# Designing a minibinder against a MaoC-like domain

Our target was a bacterial MaoC-like domain-containing protein.

Target sequence: MEFQEFVEKSQALEMTYLVTQEVYDAFQKCSNDMNPLHTNEEFANQKGFPECVMYGNILNAFVSHFVGMALPSLDVMIQTQDIQFRKPIYLGDEITIKAAPEDVSEAVKIVNFKLKFYRPAEKKPELVATGHVQIGMLHDN

Starting binder sequence: MDEELQRLVKAFEEARAVYEEVDANEDDDWADVTDEPFEELEQAAKELYRYAQANMSEEDADELLRESGGPDGSGFGLAFFFYNYV

Backbone model:
Amino acid sequence: MEFQEFVEKSQALEMTYLVTQEVYDAFQKCSNDMNPLHTNEEFANQKGFPECVMYGNILNAFVSHFVGMALPSLDVMIQTQDIQFRKPIYLGDEITIKAAPEDVSEAVKIVNFKLKFYRPAEKKPELVATGHVQIGMLHDN
Amino acid sequence: MDEELQRLVKAFEEARAVYEEVDANEDDDWADVTDEPFEELEQAAKELYRYAQANMSEEDADELLRESGGPDGSGFGLAFFFYNYV
């Protein structure tokens, strides 16, 4: 796929992910993060949370799937990535990643995507995080 | 609650109210216009965090956290800013 077509097909990308118990268990196992904010409901309640907080870095795992599987081309590489957490994530949340190009460097075939992370809410989707991922195409100048 | 604490809590609550007003907008680009208000809210929360660390018992700080957004998480609770990335 030519770079210009990749950019054209990437103007409004979106994927949805469910924060299941299986996802929680897998992240806990691979991270070995046993912080009581994530594992002890009484601790979380004492700190002002309604329940254990889901590992916020699960959103970066969803970004990995988004970049690796949901872009118009699979022949890509993450060069840089950042995230700003805005609200806590909980088990049962449905997270939609919306992505659009913020900056395009045609000469070096790099797209910097703005990422917005939403969950459903009564009036409108709730913004739970923002971020960026800088994507380079791997083949063919 | 001492005078400095009252001032910092008020600053946080005012910054949160500004963010929530901007966030309530339903225009197509509403999420983008929340970036700067969120940075101001985060800064107010950091100042309050530094004060709480230096001047409050754990019990009093926990009470402040529970009061600032409630356990139902219906808005920006101060606890999120204290414990994000732990």

Every structure and outcome here was computed, and none was measured in a laboratory.

## 1. D23Y

We began with D23Y, in the binder's first helix, where the aspartate made a backbone hydrogen bond to target K124. The result was a predicted gain, and we carried it forward.

The tyrosine kept that bond, added one to the backbone of target P125, and lay against K124 and L127. The binder also shifted, bringing its D29 into a salt bridge with target K98. The longer side chain's reach probably helped, though the repositioning may have mattered too.

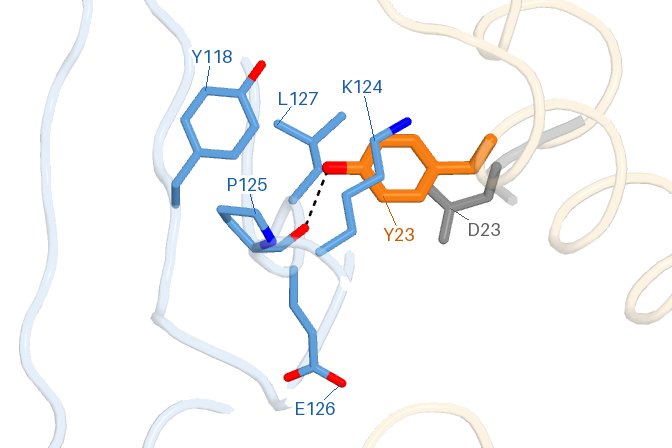
D23Y near target K124, P125 and L127, with the old side chain gray, the new one orange and target residues blue. Each close-up shows one of several predicted models, with close polar atoms joined by dashes; the text goes by what most predictions agree on, which may be fewer bonds.

## 2. D62N

In helix 3, D62N neutralized an aspartate that rested against target K47 and formed a salt bridge with it. This was predicted to be harmless, and the best design so far stayed in place.

Asparagine still touched K47 and hydrogen-bonded to it, which was apparently an adequate substitute for the charge pair.

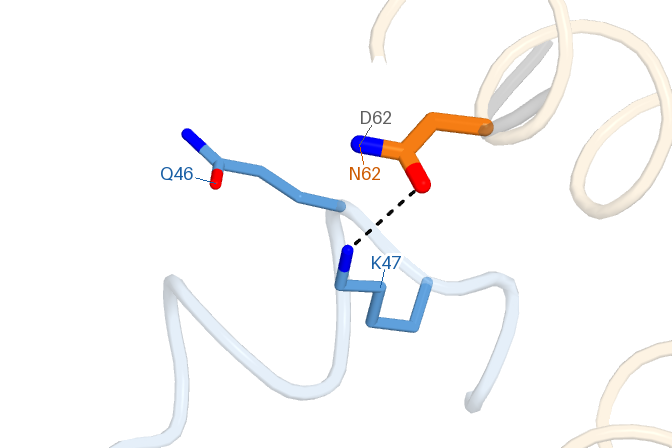
D62N beside target Q46 and K47.

## 3. F38R

F38R replaced a helix 2 phenylalanine that lay against target Q84 and R86. The predicted loss was large, so we kept F38.

The model could not place this variant with confidence, leaving no new contacts to read. Plausibly, swapping a flat, nonpolar ring for a positive charge beside R86 both cost packing and introduced repulsion.

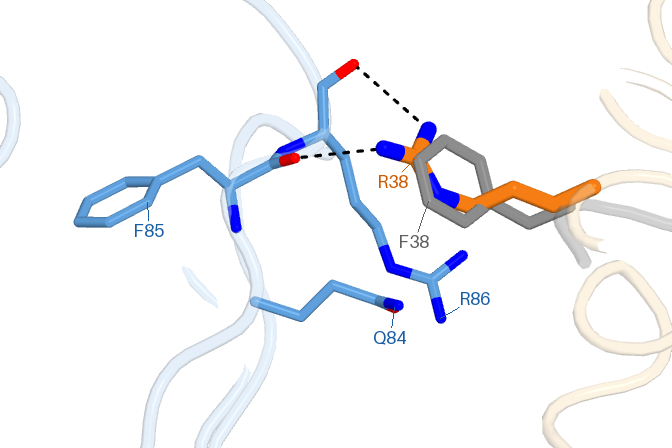
F38R with target Q84, F85 and R86.

## 4. Y23E

Y23E returned to the tyrosine that touched target K124 and L127 and made backbone hydrogen bonds with K124 and P125. Predicted binding was essentially unchanged, and tyrosine stayed.

Glutamate kept the K124 bond, touched L127, bonded to its backbone, and formed a salt bridge with target K87. So a ring seemed unnecessary. What tyrosine and glutamate shared, and the original aspartate lacked, was contact with L127.

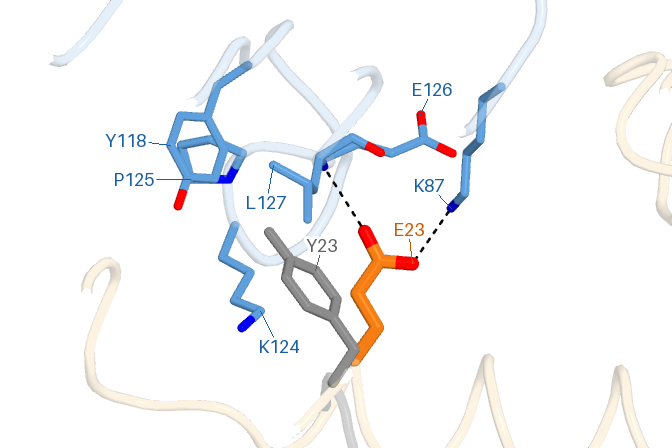
Y23E among target K87, K124, P125 and L127.

## 5. A24V and E26L

Here A24V altered a helix 1 alanine that only grazed target K124, and E26L a loop glutamate with a backbone hydrogen bond to the same lysine. The pair was predicted to weaken binding and was dropped.

Both contacts survived, while farther away binder E58 lost its salt bridge to target K47. The local contacts did not explain the loss, and neither change could be singled out.

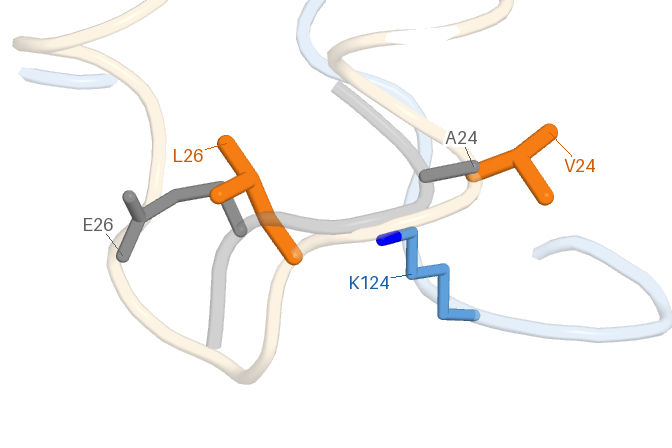
A24V and E26L next to target K124.

## 6. D32Q

D32Q took the charge off a loop aspartate that formed salt bridges with target K114 and K116, while sitting near the like-charged E102. By the model, this variant was far less likely to bind, and D32 remained.

Glutamine hydrogen-bonded to E102, but the salt bridges were gone. Pairing with those lysines was probably worth much more than relieving the repulsion.

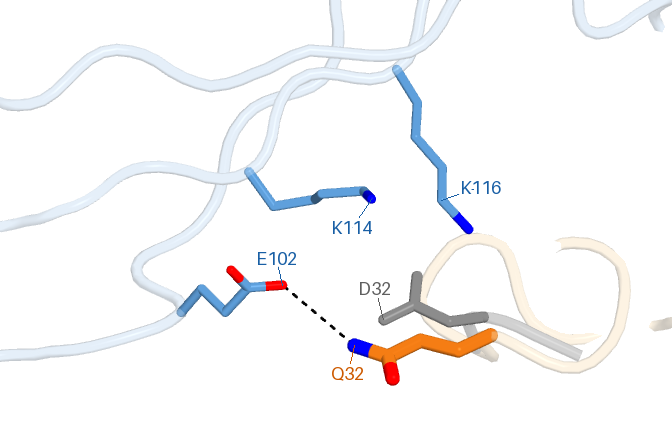
D32Q with target E102, K114 and K116.

## 7. W30M and S74R

These changes fell in separate binder loops. W30M replaced a tryptophan lying against target K98, A99, A100 and K114, and S74R a serine with no consistent target contact. Together they were predicted to strengthen binding, and both entered the best design so far.

Methionine nestled against K98, A99, K114 and K116 and made a backbone hydrogen bond to K114. Arginine reached a fresh patch, touching target P50 and Y90 and forming salt bridges with E51 and D93, despite the positive R119 nearby. A flexible fit at 30 and charge pairing at 74 could each have contributed.

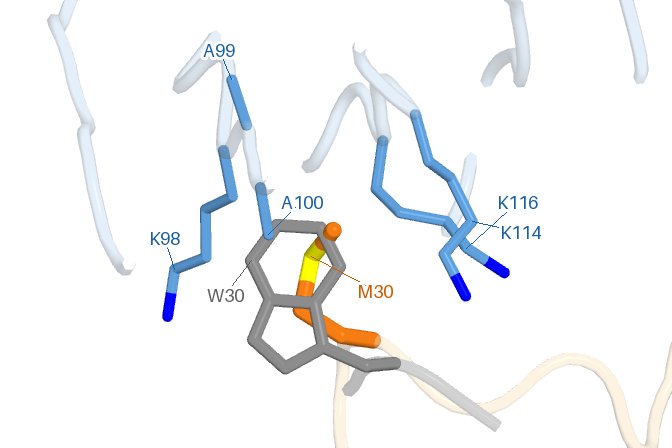
W30M against target K98, A99, A100, K114 and K116.

## 8. D32E and R74L

D32E lengthened the aspartate paired with target K114 and K116, while R74L replaced the arginine contacting target P50, Y90, E51 and D93. This variant was predicted to be very harmful, and we discarded it.

The binder moved. Glutamate lost the salt bridges yet stayed near target E102, leucine found no lasting contact, and binder M30 lost its backbone bond to K114. Negative charge alone may not suffice at 32, although the loss of the arginine clouded that reading.

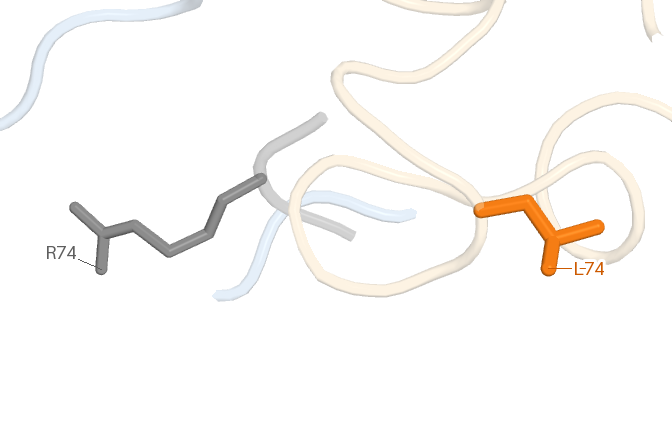
R74L, with the old binder laid onto the new pose and no target residue close enough to draw.

## 9. D72Y, A79L and N84V

D72Y replaced a loop aspartate near the like-charged target E126. In helix 4, A79L and N84V altered residues that only brushed target F49 and F85, respectively. The combination brought a large predicted loss and was set aside.

No reliable binding arrangement emerged. A larger residue at 79 might have crowded the interface, but with three simultaneous changes that remained a guess.

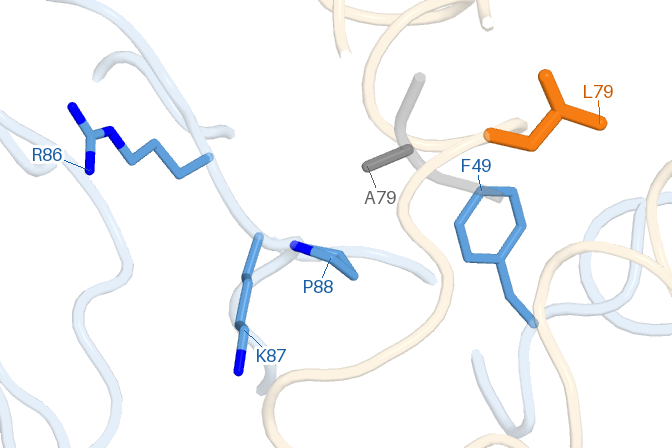
A79L, with the variant laid onto the earlier design's pose, near target F49, R86, K87 and P88.

## 10. V86Q

V86Q changed the binder's C-terminal valine, which touched target G56 and F85. The model found it about as likely to bind as the best design so far, which we retained.

Glutamine made no persistent contact, suggesting that the valine's packing at the chain end had contributed little.

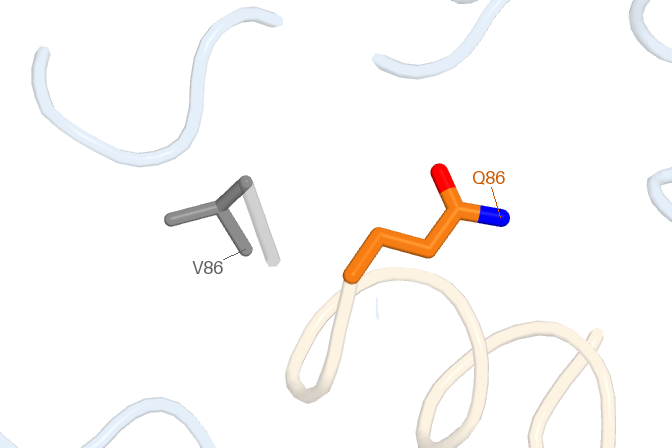
V86Q, with the old binder laid onto the new pose and no target residue near enough to show.

## 11. F38E and R74M

F38E replaced the ring resting on target Q84 and R86, and R74M the arginine paired with target E51 and D93. Predicted binding fell sharply, and neither change was kept.

The model gave no trustworthy pose. One might have expected glutamate to suit R86, but position 38 had now fared poorly with either charge, which hinted that the ring mattered. Methionine, unable to form salt bridges, could also have been responsible.

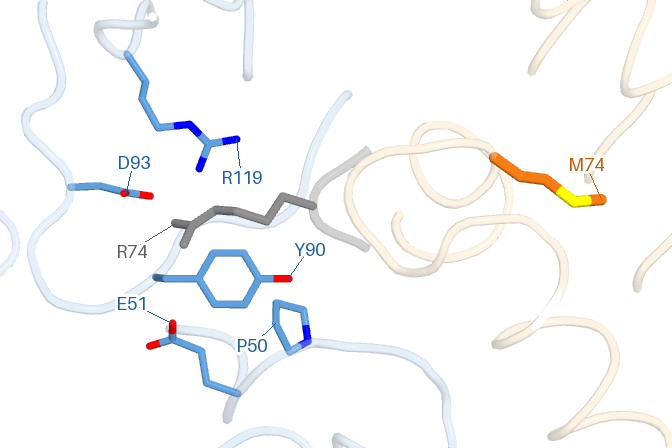
R74M, with the variant laid onto the earlier design's pose, near target P50, E51, Y90, D93 and R119.

## 12. D29L, E42D and V86Q

D29L replaced a loop aspartate that touched target K98 and Y118, with a salt bridge to the former and a backbone hydrogen bond to the latter. E42D shortened a helix 2 residue without regular target contact, and V86Q again replaced the valine on target G56 and F85. The trio was predicted to be helpful and became the best design so far.

Leucine gave up the salt bridge but kept the packing and backbone bond. Neither D42 nor Q86 engaged the target, while binder Y83 gained contact with target L37. Leucine may have suited the tyrosine ring and the lysine's hydrocarbon stem, but this variant did not isolate its effect.

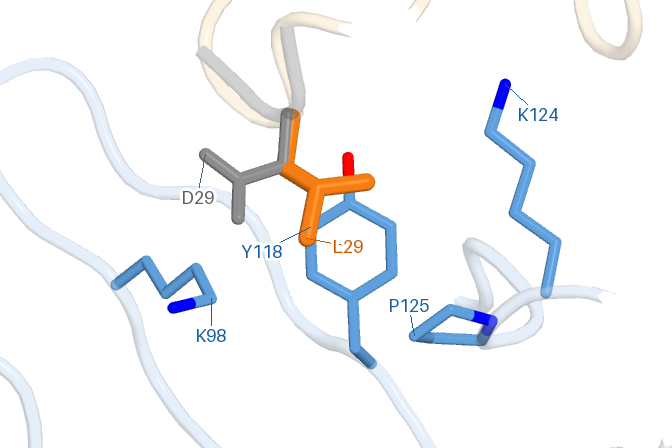
D29L with target K98, Y118, K124 and P125.

## 13. F80W

In helix 4, F80W enlarged a ring that sat against target F85, R86, K87 and P88. The prediction was neutral, so phenylalanine stayed.

Tryptophan kept those contacts, reached target F49 and hydrogen-bonded to the backbone of R86. The site seemed to have room for a larger aromatic, but the extra contacts brought no clear predicted benefit.

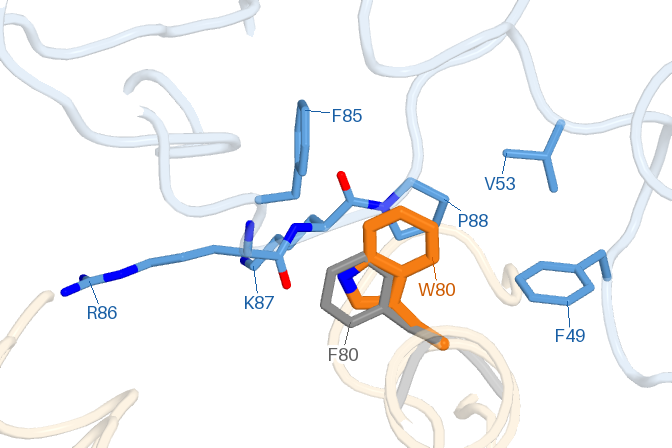
F80W among target F49, V53 and F85 through P88.

## 14. F38M and R66E

F38M again replaced the ring on target Q84 and R86. R66E reversed the charge of a helix 3 arginine that touched target Q46 and hydrogen-bonded to its backbone. The two were predicted to weaken binding greatly, and we left them behind.

The binder settled differently, with methionine against target R86, L127 and T130, and glutamate out of contact. Binder Y19 also lost its hydrogen bond to R86. Glutamate cannot donate a side-chain hydrogen bond as arginine can, and methionine lacks a flat face, so either change might have unseated the binder.

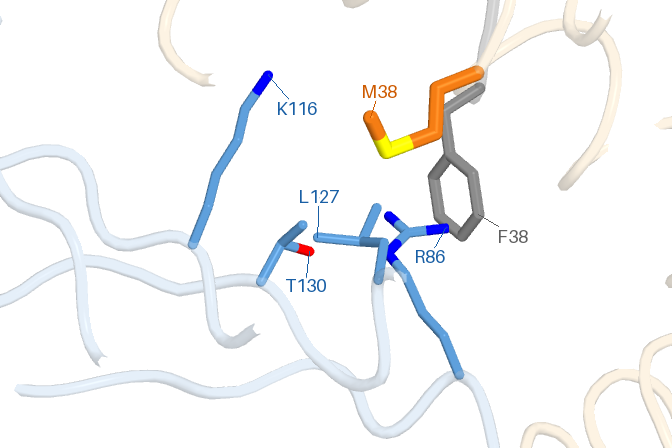
F38M, with the old binder laid onto the new pose, near target R86, K116, L127 and T130.

## 15. F80L and Y83H

Both changes shrank helix 4 residues. F80L replaced the ring against target F85 through P88, and Y83H a tyrosine that touched target L37 and hydrogen-bonded to H38. This variant was less likely to bind, by the model, and was not adopted.

Leucine only skimmed target R86, and histidine made no dependable contact. The smaller side chains probably could not span the gap, consistent with tryptophan being tolerated at 80.

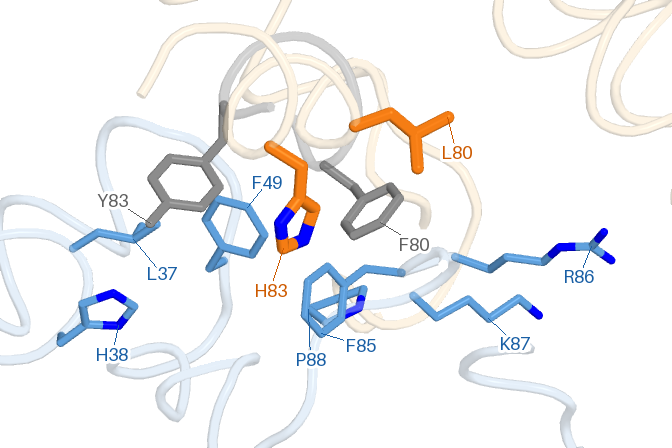
F80L and Y83H with target L37, H38, F49 and F85 through P88.

## 16. E26P and E58M

E26P altered the loop residue whose backbone bonded to target K124, and E58M removed a helix 3 salt bridge to target K47. The outcome was a steep predicted loss, and both glutamates stayed.

The complex could not be modelled confidently. Proline restricts the backbone and lacks an amide hydrogen, so it may have disrupted the loop, while methionine could not pair with the lysine's charge. Their effects could not be separated.

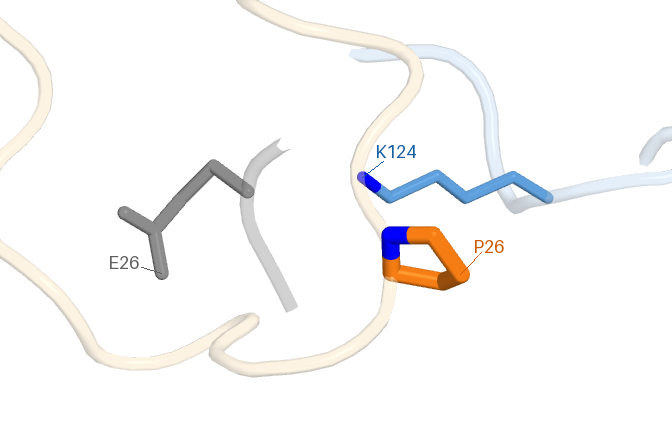
E26P, with the variant laid onto the earlier design's pose, beside target K124.

## 17. L29H, A79V and Y83L

L29H changed the loop leucine on target K98 and Y118. In helix 4, A79V enlarged an alanine against target G48 and F49, and Y83L replaced the tyrosine contacting target L37 and H38. The set was predicted to be harmful and was not kept.

Histidine preserved the contacts at 29, and valine touched target K47 and F49. Leucine at 83 retained L37 but lost the H38 hydrogen bond, while binder E58 lost its salt bridge to K47. Disturbance around helix 4 was a plausible cause, though no single change was isolated.

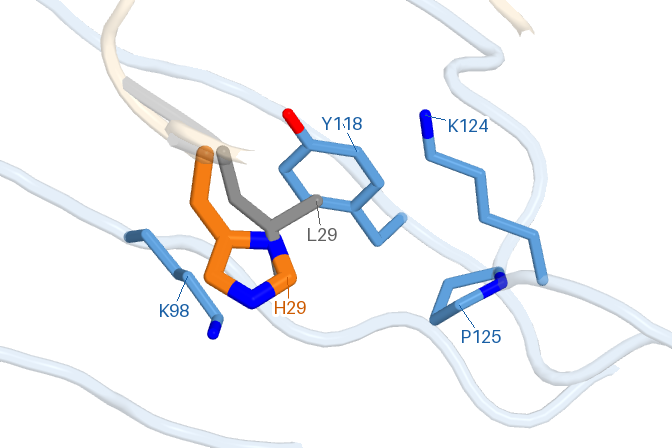
L29H with target K98, Y118, K124 and P125.

## What the predictions favor

The best design overall was variant 12, carrying D23Y, D29L, W30M, E42D, S74R and V86Q. Its interface was modelled with confidence, and it was predicted to be far more likely to bind than the starting design.

Final binder sequence: MDEELQRLVKAFEEARAVYEEVYANEDDLMADVTDEPFEELDQAAKELYRYAQANMSEEDADELLRESGGPDGRGFGLAFFFYNYQ

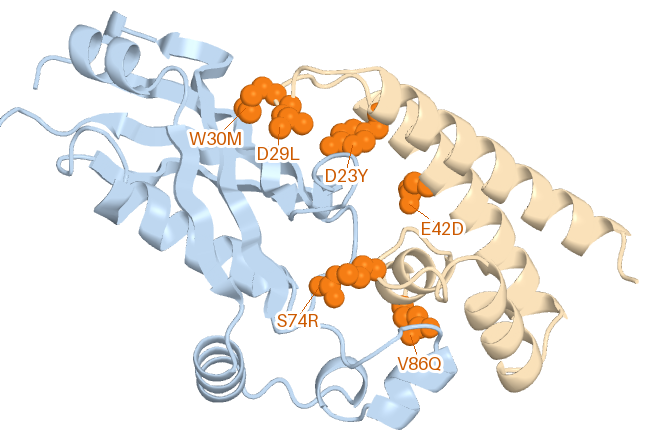
The whole final complex, with the target pale blue, the binder pale orange and side chains that differ from the start as orange spheres.

The clearest preferences, each seen in a single change, were for aspartate at binder position 32, paired with target K114 and K116, and phenylalanine at 38, against target Q84 and R86. Position 23 favored a side chain that reached target L127, with tyrosine and glutamate serving about equally.

Combined changes gave less certain support to leucine at 29 and methionine at 30 along the target's lysine-rich strands, and to arginine at 74 near target Y90 and D93. Helix 4 appeared to favor a small residue at 79, a large aromatic at 80, and tyrosine at 83 to reach target H38. On helix 3, the favored design held target K47 with E58 and D62, where asparagine also served at 62, and target Q46 with R66.

The predictions argued against neutralizing 32 or putting a charge at 38 and, more tentatively, against proline at 26, nonpolar residues at 74, or smaller side chains at 80 and 83.